Designing a nanobody against a PadR family regulator

The target was a bacterial DNA-binding transcriptional regulator of the PadR family.

Target sequence: MNRSHLGEMELMVLLVVVRLGDNAYGVPISKELLILAEREVSLGSIYAALGRLESKGFVSSSLGEPTPERGGRAKQYFRVTNSGVQALKLTRVTLTRLWNDVPLLQ

Starting nanobody, numbered sequentially along the chain: DVQLQASGGGSVQAGGSLRLSCVASQNIFSGNVVGWYRQVPGSQRERVALIYLSLINYAGSVEGRFTISRDNAKNSIYLQMNNLKPEDSAVYYCRARDDIDYWGQGTQVTVSS

Predicted starting complex, target first:
């Protein structure tokens, strides 16, 4: 069975891609990570994680419409794939099982 | 060329209140992570309160006592600080995080016991 694991950064980035829907690219991903995860993450690290997620088939990319905040340049957008959604669901199930029946954490 | 100007600091007794303001020279608060950090001498700046779109994040040490707000029409953010404690004494800096970090020059808050 071919298995691709989600590293911690990949998991967080993938979740944010899902949250952002059709607006997922480096800058808003960085902003979501700062506000929700309290993590200062460089654009380089985010695009590295997106590249690994894309190579695993968990996101796909496309060239989107230019926006004013980037001086009118087109940008690369990312969307979660069906495989990406399933990887997130499996991760939640696995983490929930590990969390269960640990009295110190209840 | 963007400038952030923080104001509203001062001295107050423990239990008191202060309201900080930060005015930007341009419209940079809309659509960015913006908010307040603080620093005591010899320590790193620490997050106090951030706002991004409809999301707000407070440091645990200030939650319930401090309120951040944003007025996009005035290019301003505010920090209402209630029930101040001596450990809140610091220089408070406003920040706007775009693809570039913009920082204000800071405003001193001193809380005496």
């Amino acid at each position: 069975m071919n298995r691709s694991h989600l590293g911690e950064m990949e998991l967080m980035v993938l979740l944010v891609v899902v949250r952002l829907g059709d607006n997922a690219y480096g800058v808003p991903i960085s902003k979501e990570l700062l506000i929700l995860a309290e993590r200062e993450v460089s654009l380089g690290s985010i695009y590295a994680a997106l590249g690994r997620l894309e190579s695993k088939g968990f996101v796909s990319s496309s060239l989107g419409e230019p926006t004013p905040e980037r001086g009118g340049r087109a940008k690369q957008y990312f969307r979660v794939t069906n495989s990406g959604v399933q990887a997130l669901k499996l991760t939640r199930v696995t983490l929930t099982r590990l969390w269960n029946d640990v009295p110190l954490l209840q | 060329d963007v400038q952030l100007q923080a104001s509203g600091g001062g001295s107050v007794q423990a239990g008191g209140s202060l309201r900080l303001s930060c005015v930007a020279s341009q419209n940079i608060f809309s659509g960015n992570v913006v908010g307040w950090y603080r620093q005591v001498p010899g320590s790193q700046r620490e997050r106090v309160a951030l706002i991004y779109l409809s999301l707000i994040n407070y440091a645990g040490s200030v939650e319930g006592r401090f309120t951040i707000s944003r007025d996009n029409a005035k290019n301003s953010i505010y920090l209402q600080m209630n029930n101040l404690k001596p450990e809140d004494s610091a220089v408070y800096y406003c920040r706007a995080r775009d693809d570039i970090d913009y920082w204000g020059q800071g405003t001193q808050v001193t809380v005496s016991s």

All structures, and all verdicts on whether a mutation helped, hurt or left binding alone, were computed rather than measured.

The first variant was G31A/V33H/Y52R. The binder's Gly31 had made a backbone hydrogen bond to target Lys31, while Val33 rested on target Lys31 and Leu34, and Tyr52 on target Lys31, Glu32 and Ile35. It came out far behind the starting design in the prediction, with no reliable pose. Arginine beside a lysine may have been repelled, or histidine may have fitted poorly, but neither could be singled out.

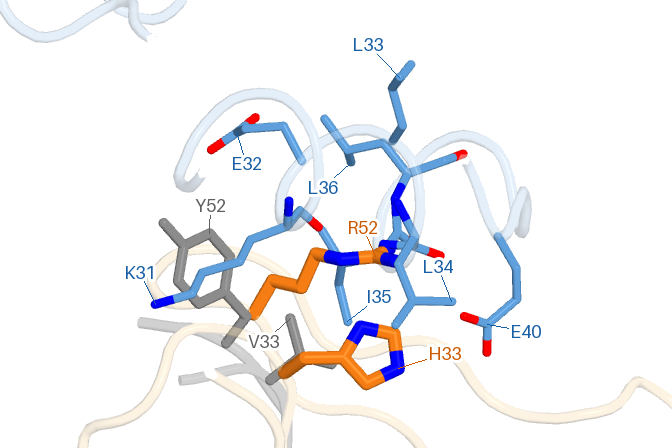
Y52R and V33H laid onto the starting pose near target Lys31, Leu34 and Ile35, with old side chains gray, new ones orange and target residues blue. The close-ups each come from a single predicted structure, whose polar contacts are dashed; the text follows the consensus of the predictions, so the two can differ.

D99E lengthened a CDR3 aspartate that had no lasting contact with the target. The prediction put it ahead, making it the incumbent, the design on which further mutations were built. Glu99 lay against target Val27, and the binder's Asp98 gained a salt bridge to target Lys31. The extra methylene probably supplied reach while preserving the charge.

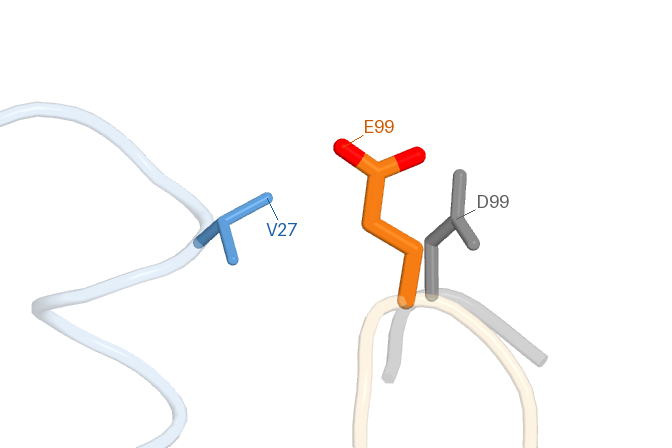
D99E beside target Val27.

G31E/N57R/R95Y changed three polar contact points: Gly31 bonded to target Lys31, Asn57 to target Glu38 and the Ile35 backbone, and Arg95 paired with target Glu40. This variant fell far behind and could not be placed with confidence. Losing both the asparagine's hydrogen bonds and a salt bridge was a plausible cause.

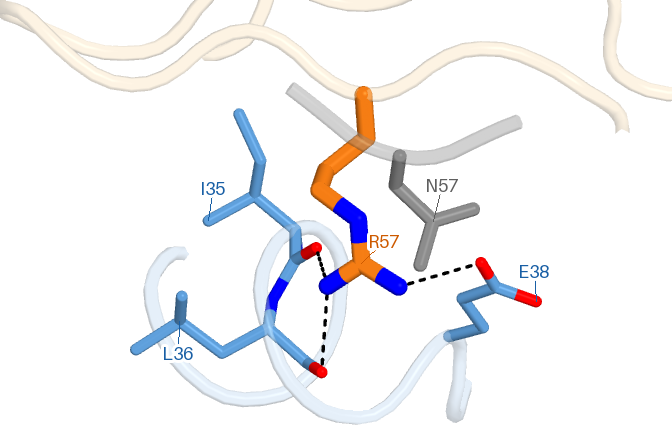
N57R near target Ile35, Leu36 and Glu38.

Y52F/L55R altered two CDR2 residues: Tyr52, lying across target Lys31, Glu32 and Ile35, and Leu55, against target Ile35 and Leu36. It came out behind. Both replacements kept those contacts, and Arg55 formed a salt bridge with target Glu32 but also approached the positive target Arg19. That repulsion, or the missing tyrosine hydroxyl, may have outweighed the gain.

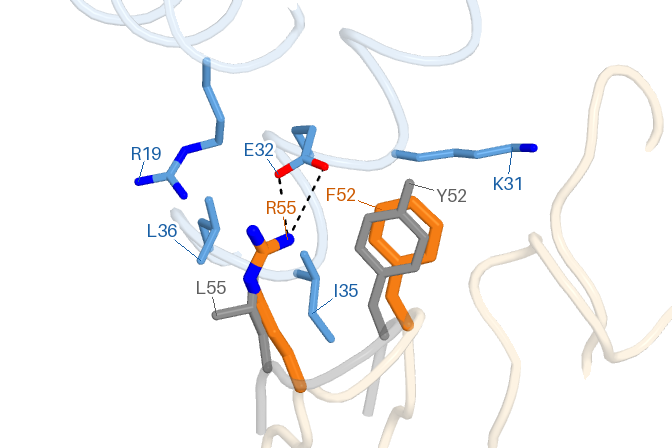
L55R and Y52F among target Arg19, Glu32, Ile35 and Leu36.

Y52F alone removed just the hydroxyl from the ring lying on target Lys31, Glu32 and Ile35. The prediction placed it behind the incumbent. Phenylalanine touched the same residues, so the hydroxyl seemed to matter for a reason the contacts did not reveal.

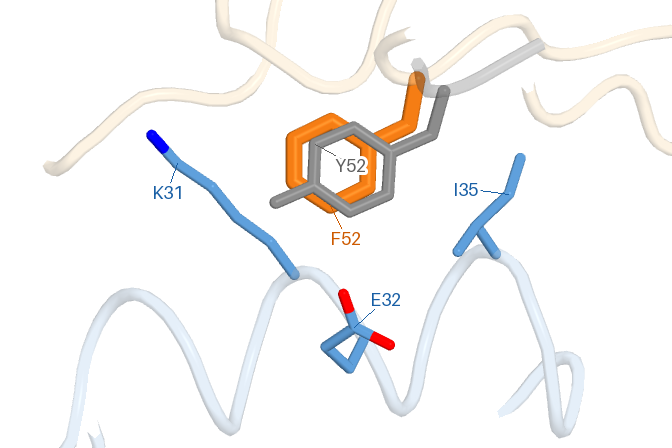
Y52F against target Lys31, Glu32 and Ile35.

In N32Y/I51V/L53K, the outgoing Asn32 had hydrogen-bonded to target Lys31, Ile51 had grazed target Ile35, and Leu53 had no regular partner. The variant came out ahead and became the incumbent. Tyr32 made no stable contact, while Val51 and Lys53 only brushed target Ile35 and Glu32, respectively. Elsewhere, binder Tyr37 gained a hydrogen bond to target Glu40, and binder Arg97 left target Leu34. The benefit may therefore have been indirect.

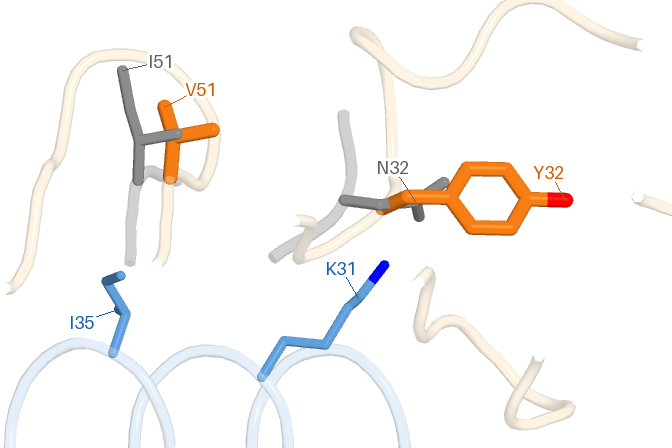
N32Y and I51V with target Lys31 and Ile35.

V51L enlarged a residue that only skimmed target Ile35. It finished about level in the prediction and was not kept. Leucine made equally little contact, suggesting that this position contributed little directly.

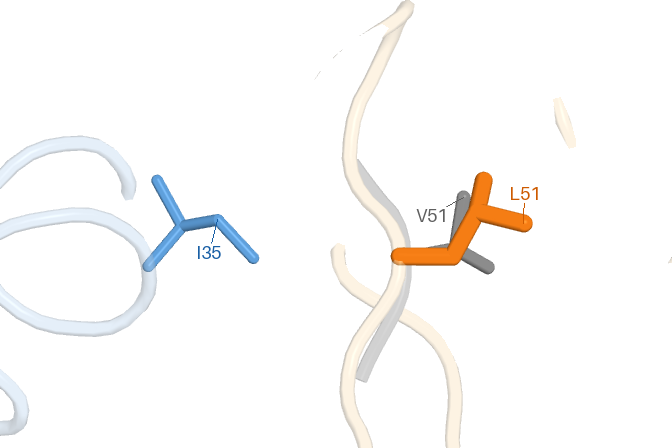
V51L near target Ile35.

L50K/Y52F replaced the leucine resting on target Leu34 and again changed the tyrosine over target Lys31, Glu32 and Ile35. The pair landed far behind, without a credible pose. Since Y52F alone had cost less, the lysine probably added to the damage by bringing a charge against a hydrophobic side chain.

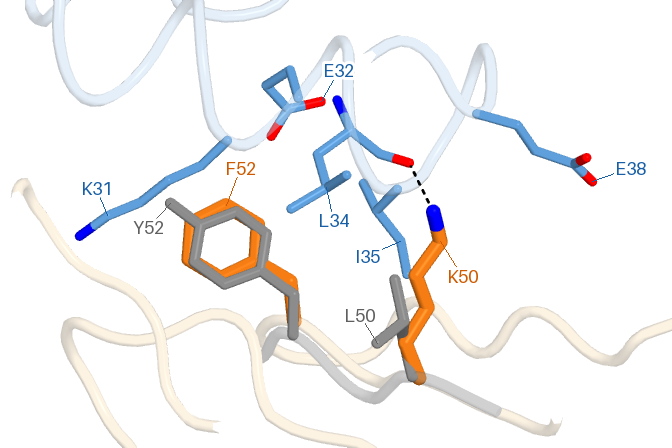
L50K and Y52F around target Lys31, Leu34 and Ile35.

L55W/N57H/E99Y introduced three rings. Leu55 had touched target Ile35 and Leu36, Asn57 had bonded to target Ile35 and Glu38, and Glu99 had met target Val27. The prediction left this variant far behind. No dependable pose emerged, perhaps because the larger side chains crowded the interface.

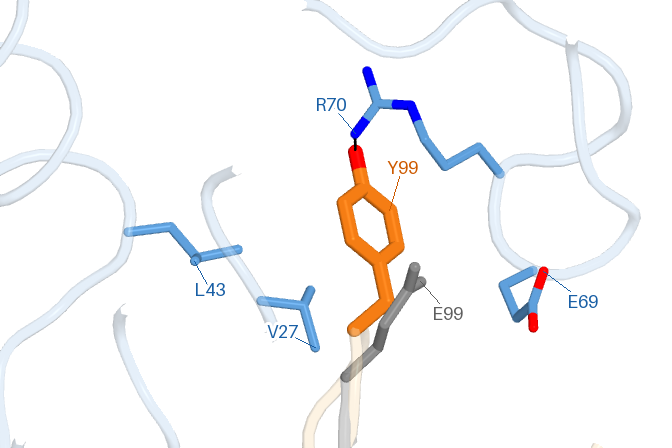
E99Y near target Val27, Leu43, Glu69 and Arg70.

R97W replaced a CDR3 arginine that hydrogen-bonded to target Ser30 and formed a salt bridge with target Glu40. It came out behind. Tryptophan covered target Ser30, Lys31 and Leu34 but made neither polar interaction, and binder Val33 lost contact with target Leu34. Added bulk apparently did not repay those losses.

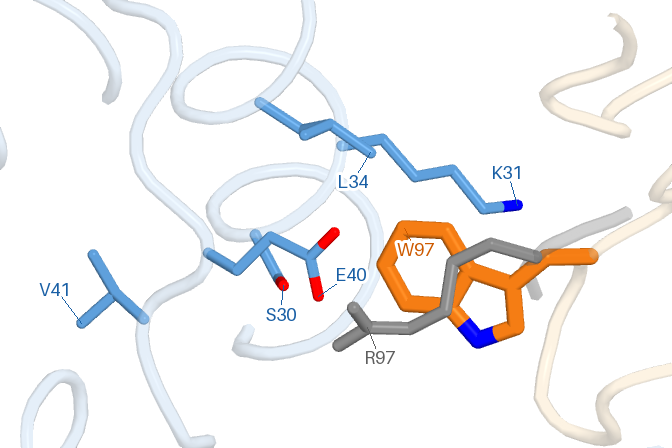
R97W among target Ser30, Lys31, Leu34 and Glu40.

K53T removed a lysine in glancing contact with target Glu32. The prediction was essentially a tie, so Lys53 stayed. Threonine had no consistent partner, which suggested that the positive charge had been doing little.

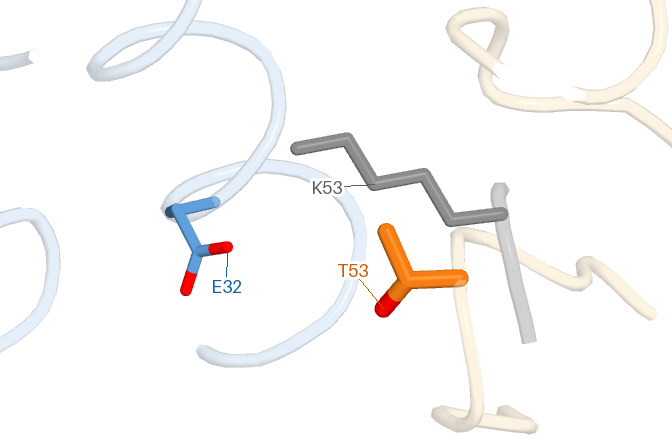
K53T near target Glu32.

G31H/V51I changed the glycine bonded to target Lys31 and the valine at the edge of target Ile35. The variant drew roughly level, leaving the incumbent in place. Both contacts persisted, and histidine was probably tolerated because a backbone hydrogen bond needs no particular side chain.

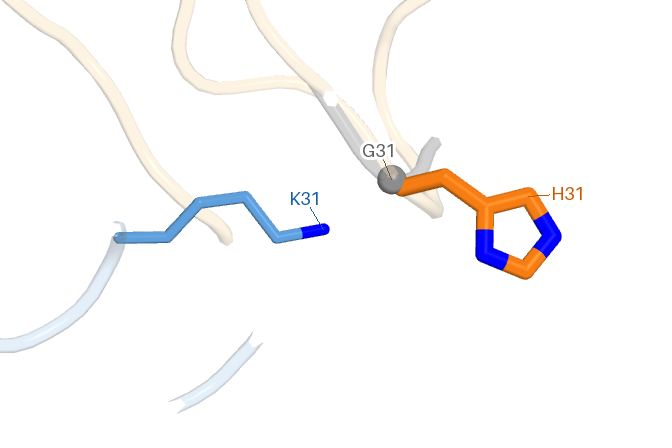
G31H beside target Lys31.

V51F/N57D altered that same peripheral valine and the asparagine bonded to target Glu38 and the Ile35 backbone. It came out far behind. Phe51 still hardly reached the target, while Asp57 lost both hydrogen bonds and set a negative charge beside target Glu38. Replacing a hydrogen bond donor with a repelling acid was the likelier cause, though it was not tested alone.

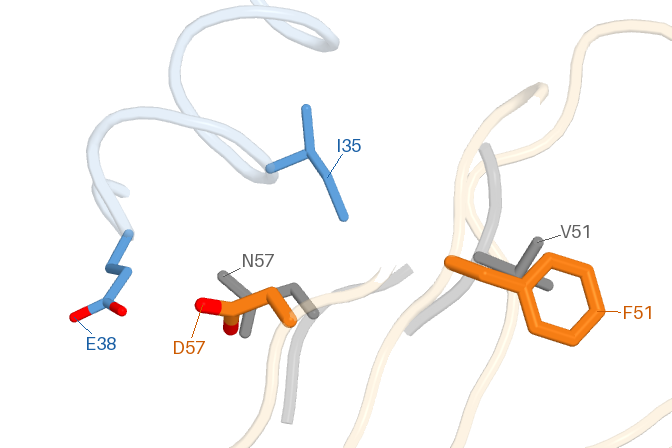
N57D and V51F with target Ile35 and Glu38.

I56T/R97Y exchanged an isoleucine with no settled contact and the arginine that engaged target Ser30 and Glu40. This pair moved ahead in the prediction and became the incumbent. Tyr97 gave up the salt bridge but kept the hydrogen bond to target Ser30, and lay against both that serine and target Lys31. Thr56 merely grazed target Ile35. Binder Tyr37 settled onto target Glu40, and binder Asn57 traded its hydrogen bond with target Glu38 for one to the target's Leu34 backbone. Unlike tryptophan, tyrosine combined packing with the serine bond, which may explain the gain, although Thr56 could have contributed.

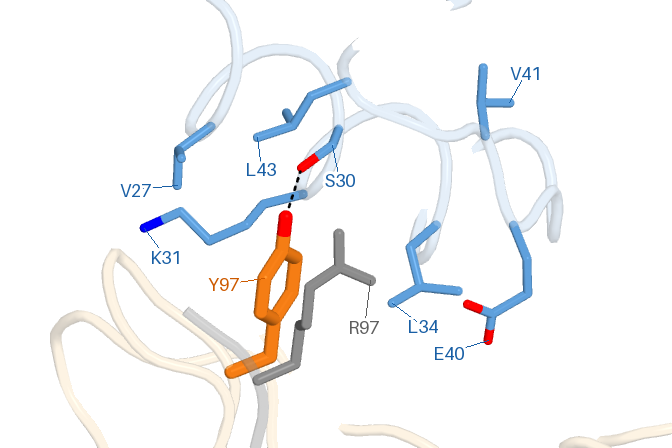
R97Y among target Ser30, Lys31, Leu34 and Glu40.

G31R/Y97D replaced the glycine bonded to target Lys31 and the new tyrosine on target Ser30 and Lys31. It dropped far behind. Arg31 preserved the backbone bond, but Asp97 scarcely reached the target, and binder Glu99 lost a hydrogen bond to target Tyr25 while gaining a salt bridge to target Arg70. Losing the ring and its serine bond probably weighed heavily.

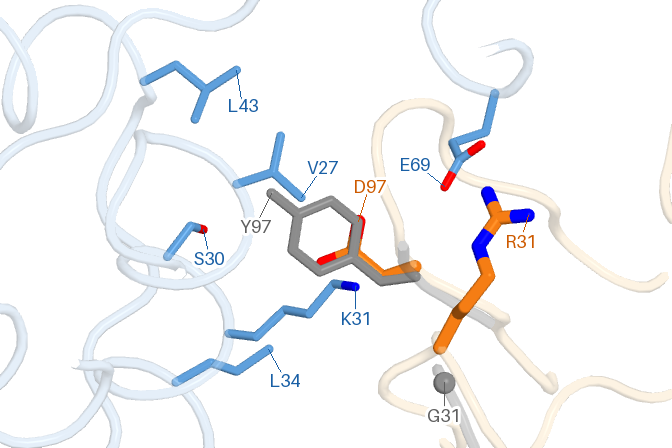
Y97D and G31R near target Ser30, Lys31 and Leu34.

L55Y/Y97M/D98Y changed the leucine on target Ile35 and Leu36, the tyrosine on target Ser30 and Lys31, and the aspartate paired with target Lys31. The prediction put it far behind. Tyr55 kept the packing and added a hydrogen bond to target Arg19, but Met97 lost the serine bond and Tyr98 the salt bridge. Those CDR3 losses likely dominated.

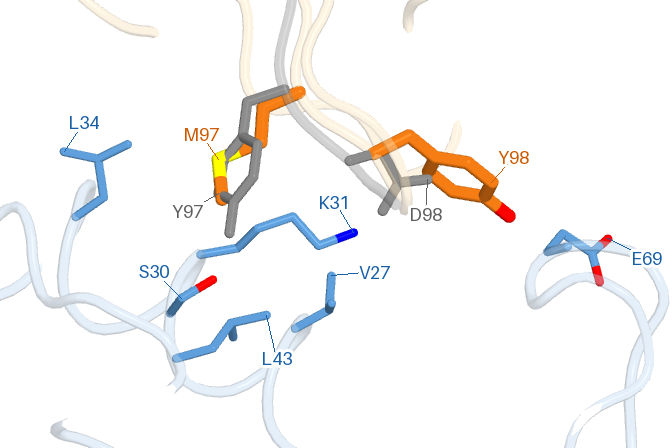
Y97M and D98Y near target Val27, Ser30 and Lys31.

Y52T/N57G shortened the tyrosine on target Lys31 and Ile35 and the asparagine bonded to the backbone of target Leu34 and Ile35. It ended far behind, with no trustworthy pose. The smaller residues presumably left CDR2 too little hold on that helix.

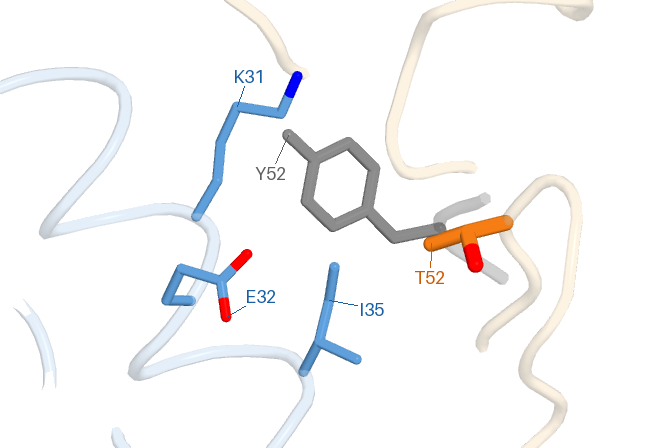
Y52T beside target Lys31, Glu32 and Ile35.

Y52E/Y58L/E99Q replaced the same Tyr52, along with Tyr58, which brushed target Glu38, and Glu99, which by then engaged target Tyr25, Val27 and Lys75. The variant came out far behind. Glu52 still touched target Ile35 but sat near the like-charged target Glu32, and Gln99 retained only the contact with target Val27. Repulsion and lost polar interactions may both have counted.

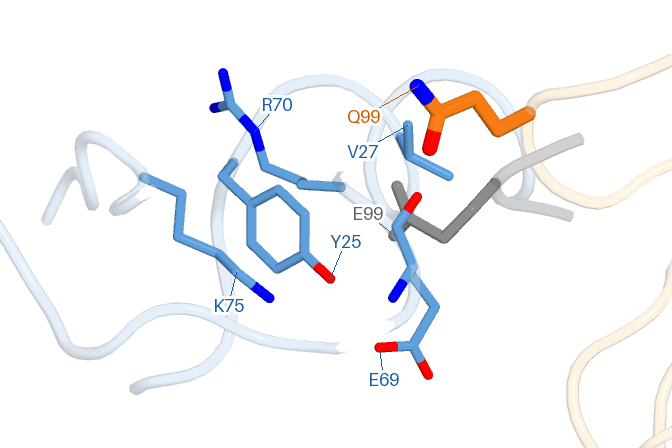
E99Q among target Tyr25, Val27 and Lys75.

The best design overall carried N32Y/I51V/L53K/I56T/R97Y/D99E. It came out far ahead of the start in the prediction, with a confidently modelled interface.

Final sequence: DVQLQASGGGSVQAGGSLRLSCVASQNIFSGYVVGWYRQVPGSQRERVALVYKSLTNYAGSVEGRFTISRDNAKNSIYLQMNNLKPEDSAVYYCRAYDEIDYWGQGTQVTVSS

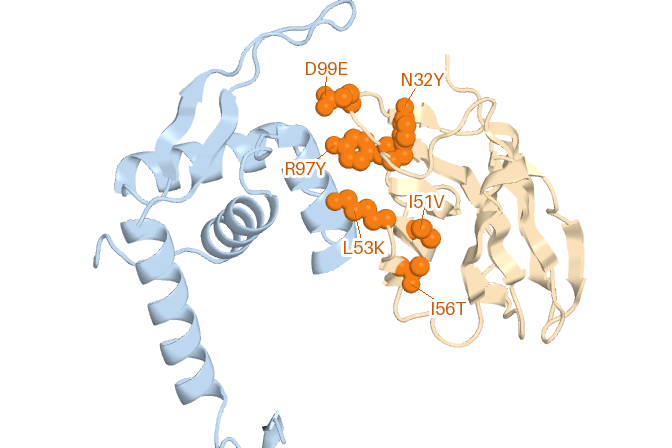
The final complex, with the target pale blue, the binder pale orange and side chains that differ from the start as orange spheres.

Against this target, the predictions favored hydrophobic cover for the helix bearing Lys31, Leu34, Ile35 and Leu36, supplied by the binder's Val33, Leu50, Tyr52 and Leu55, with tyrosine preferred to phenylalanine at 52. Beside that patch, they favored a neutral hydrogen bond donor, Asn57, facing the target backbone. The binder's Arg47 met target Glu38, and its Arg95 and Tyr37 met target Glu40, though none of the three was tested alone. In CDR3, the favored arrangement was a ring at 97 that also bonded to target Ser30, plus acids at 98 and 99 facing target Lys31 and Lys75.

Binder positions 31, 51 and 53 tolerated some variety. The changes to avoid, inferred mostly from combined mutations, were charged residues at 50, 52 or 57, loss of the ring at 52, and CDR3 replacements that gave up the serine hydrogen bond or the salt bridges to the target's lysines.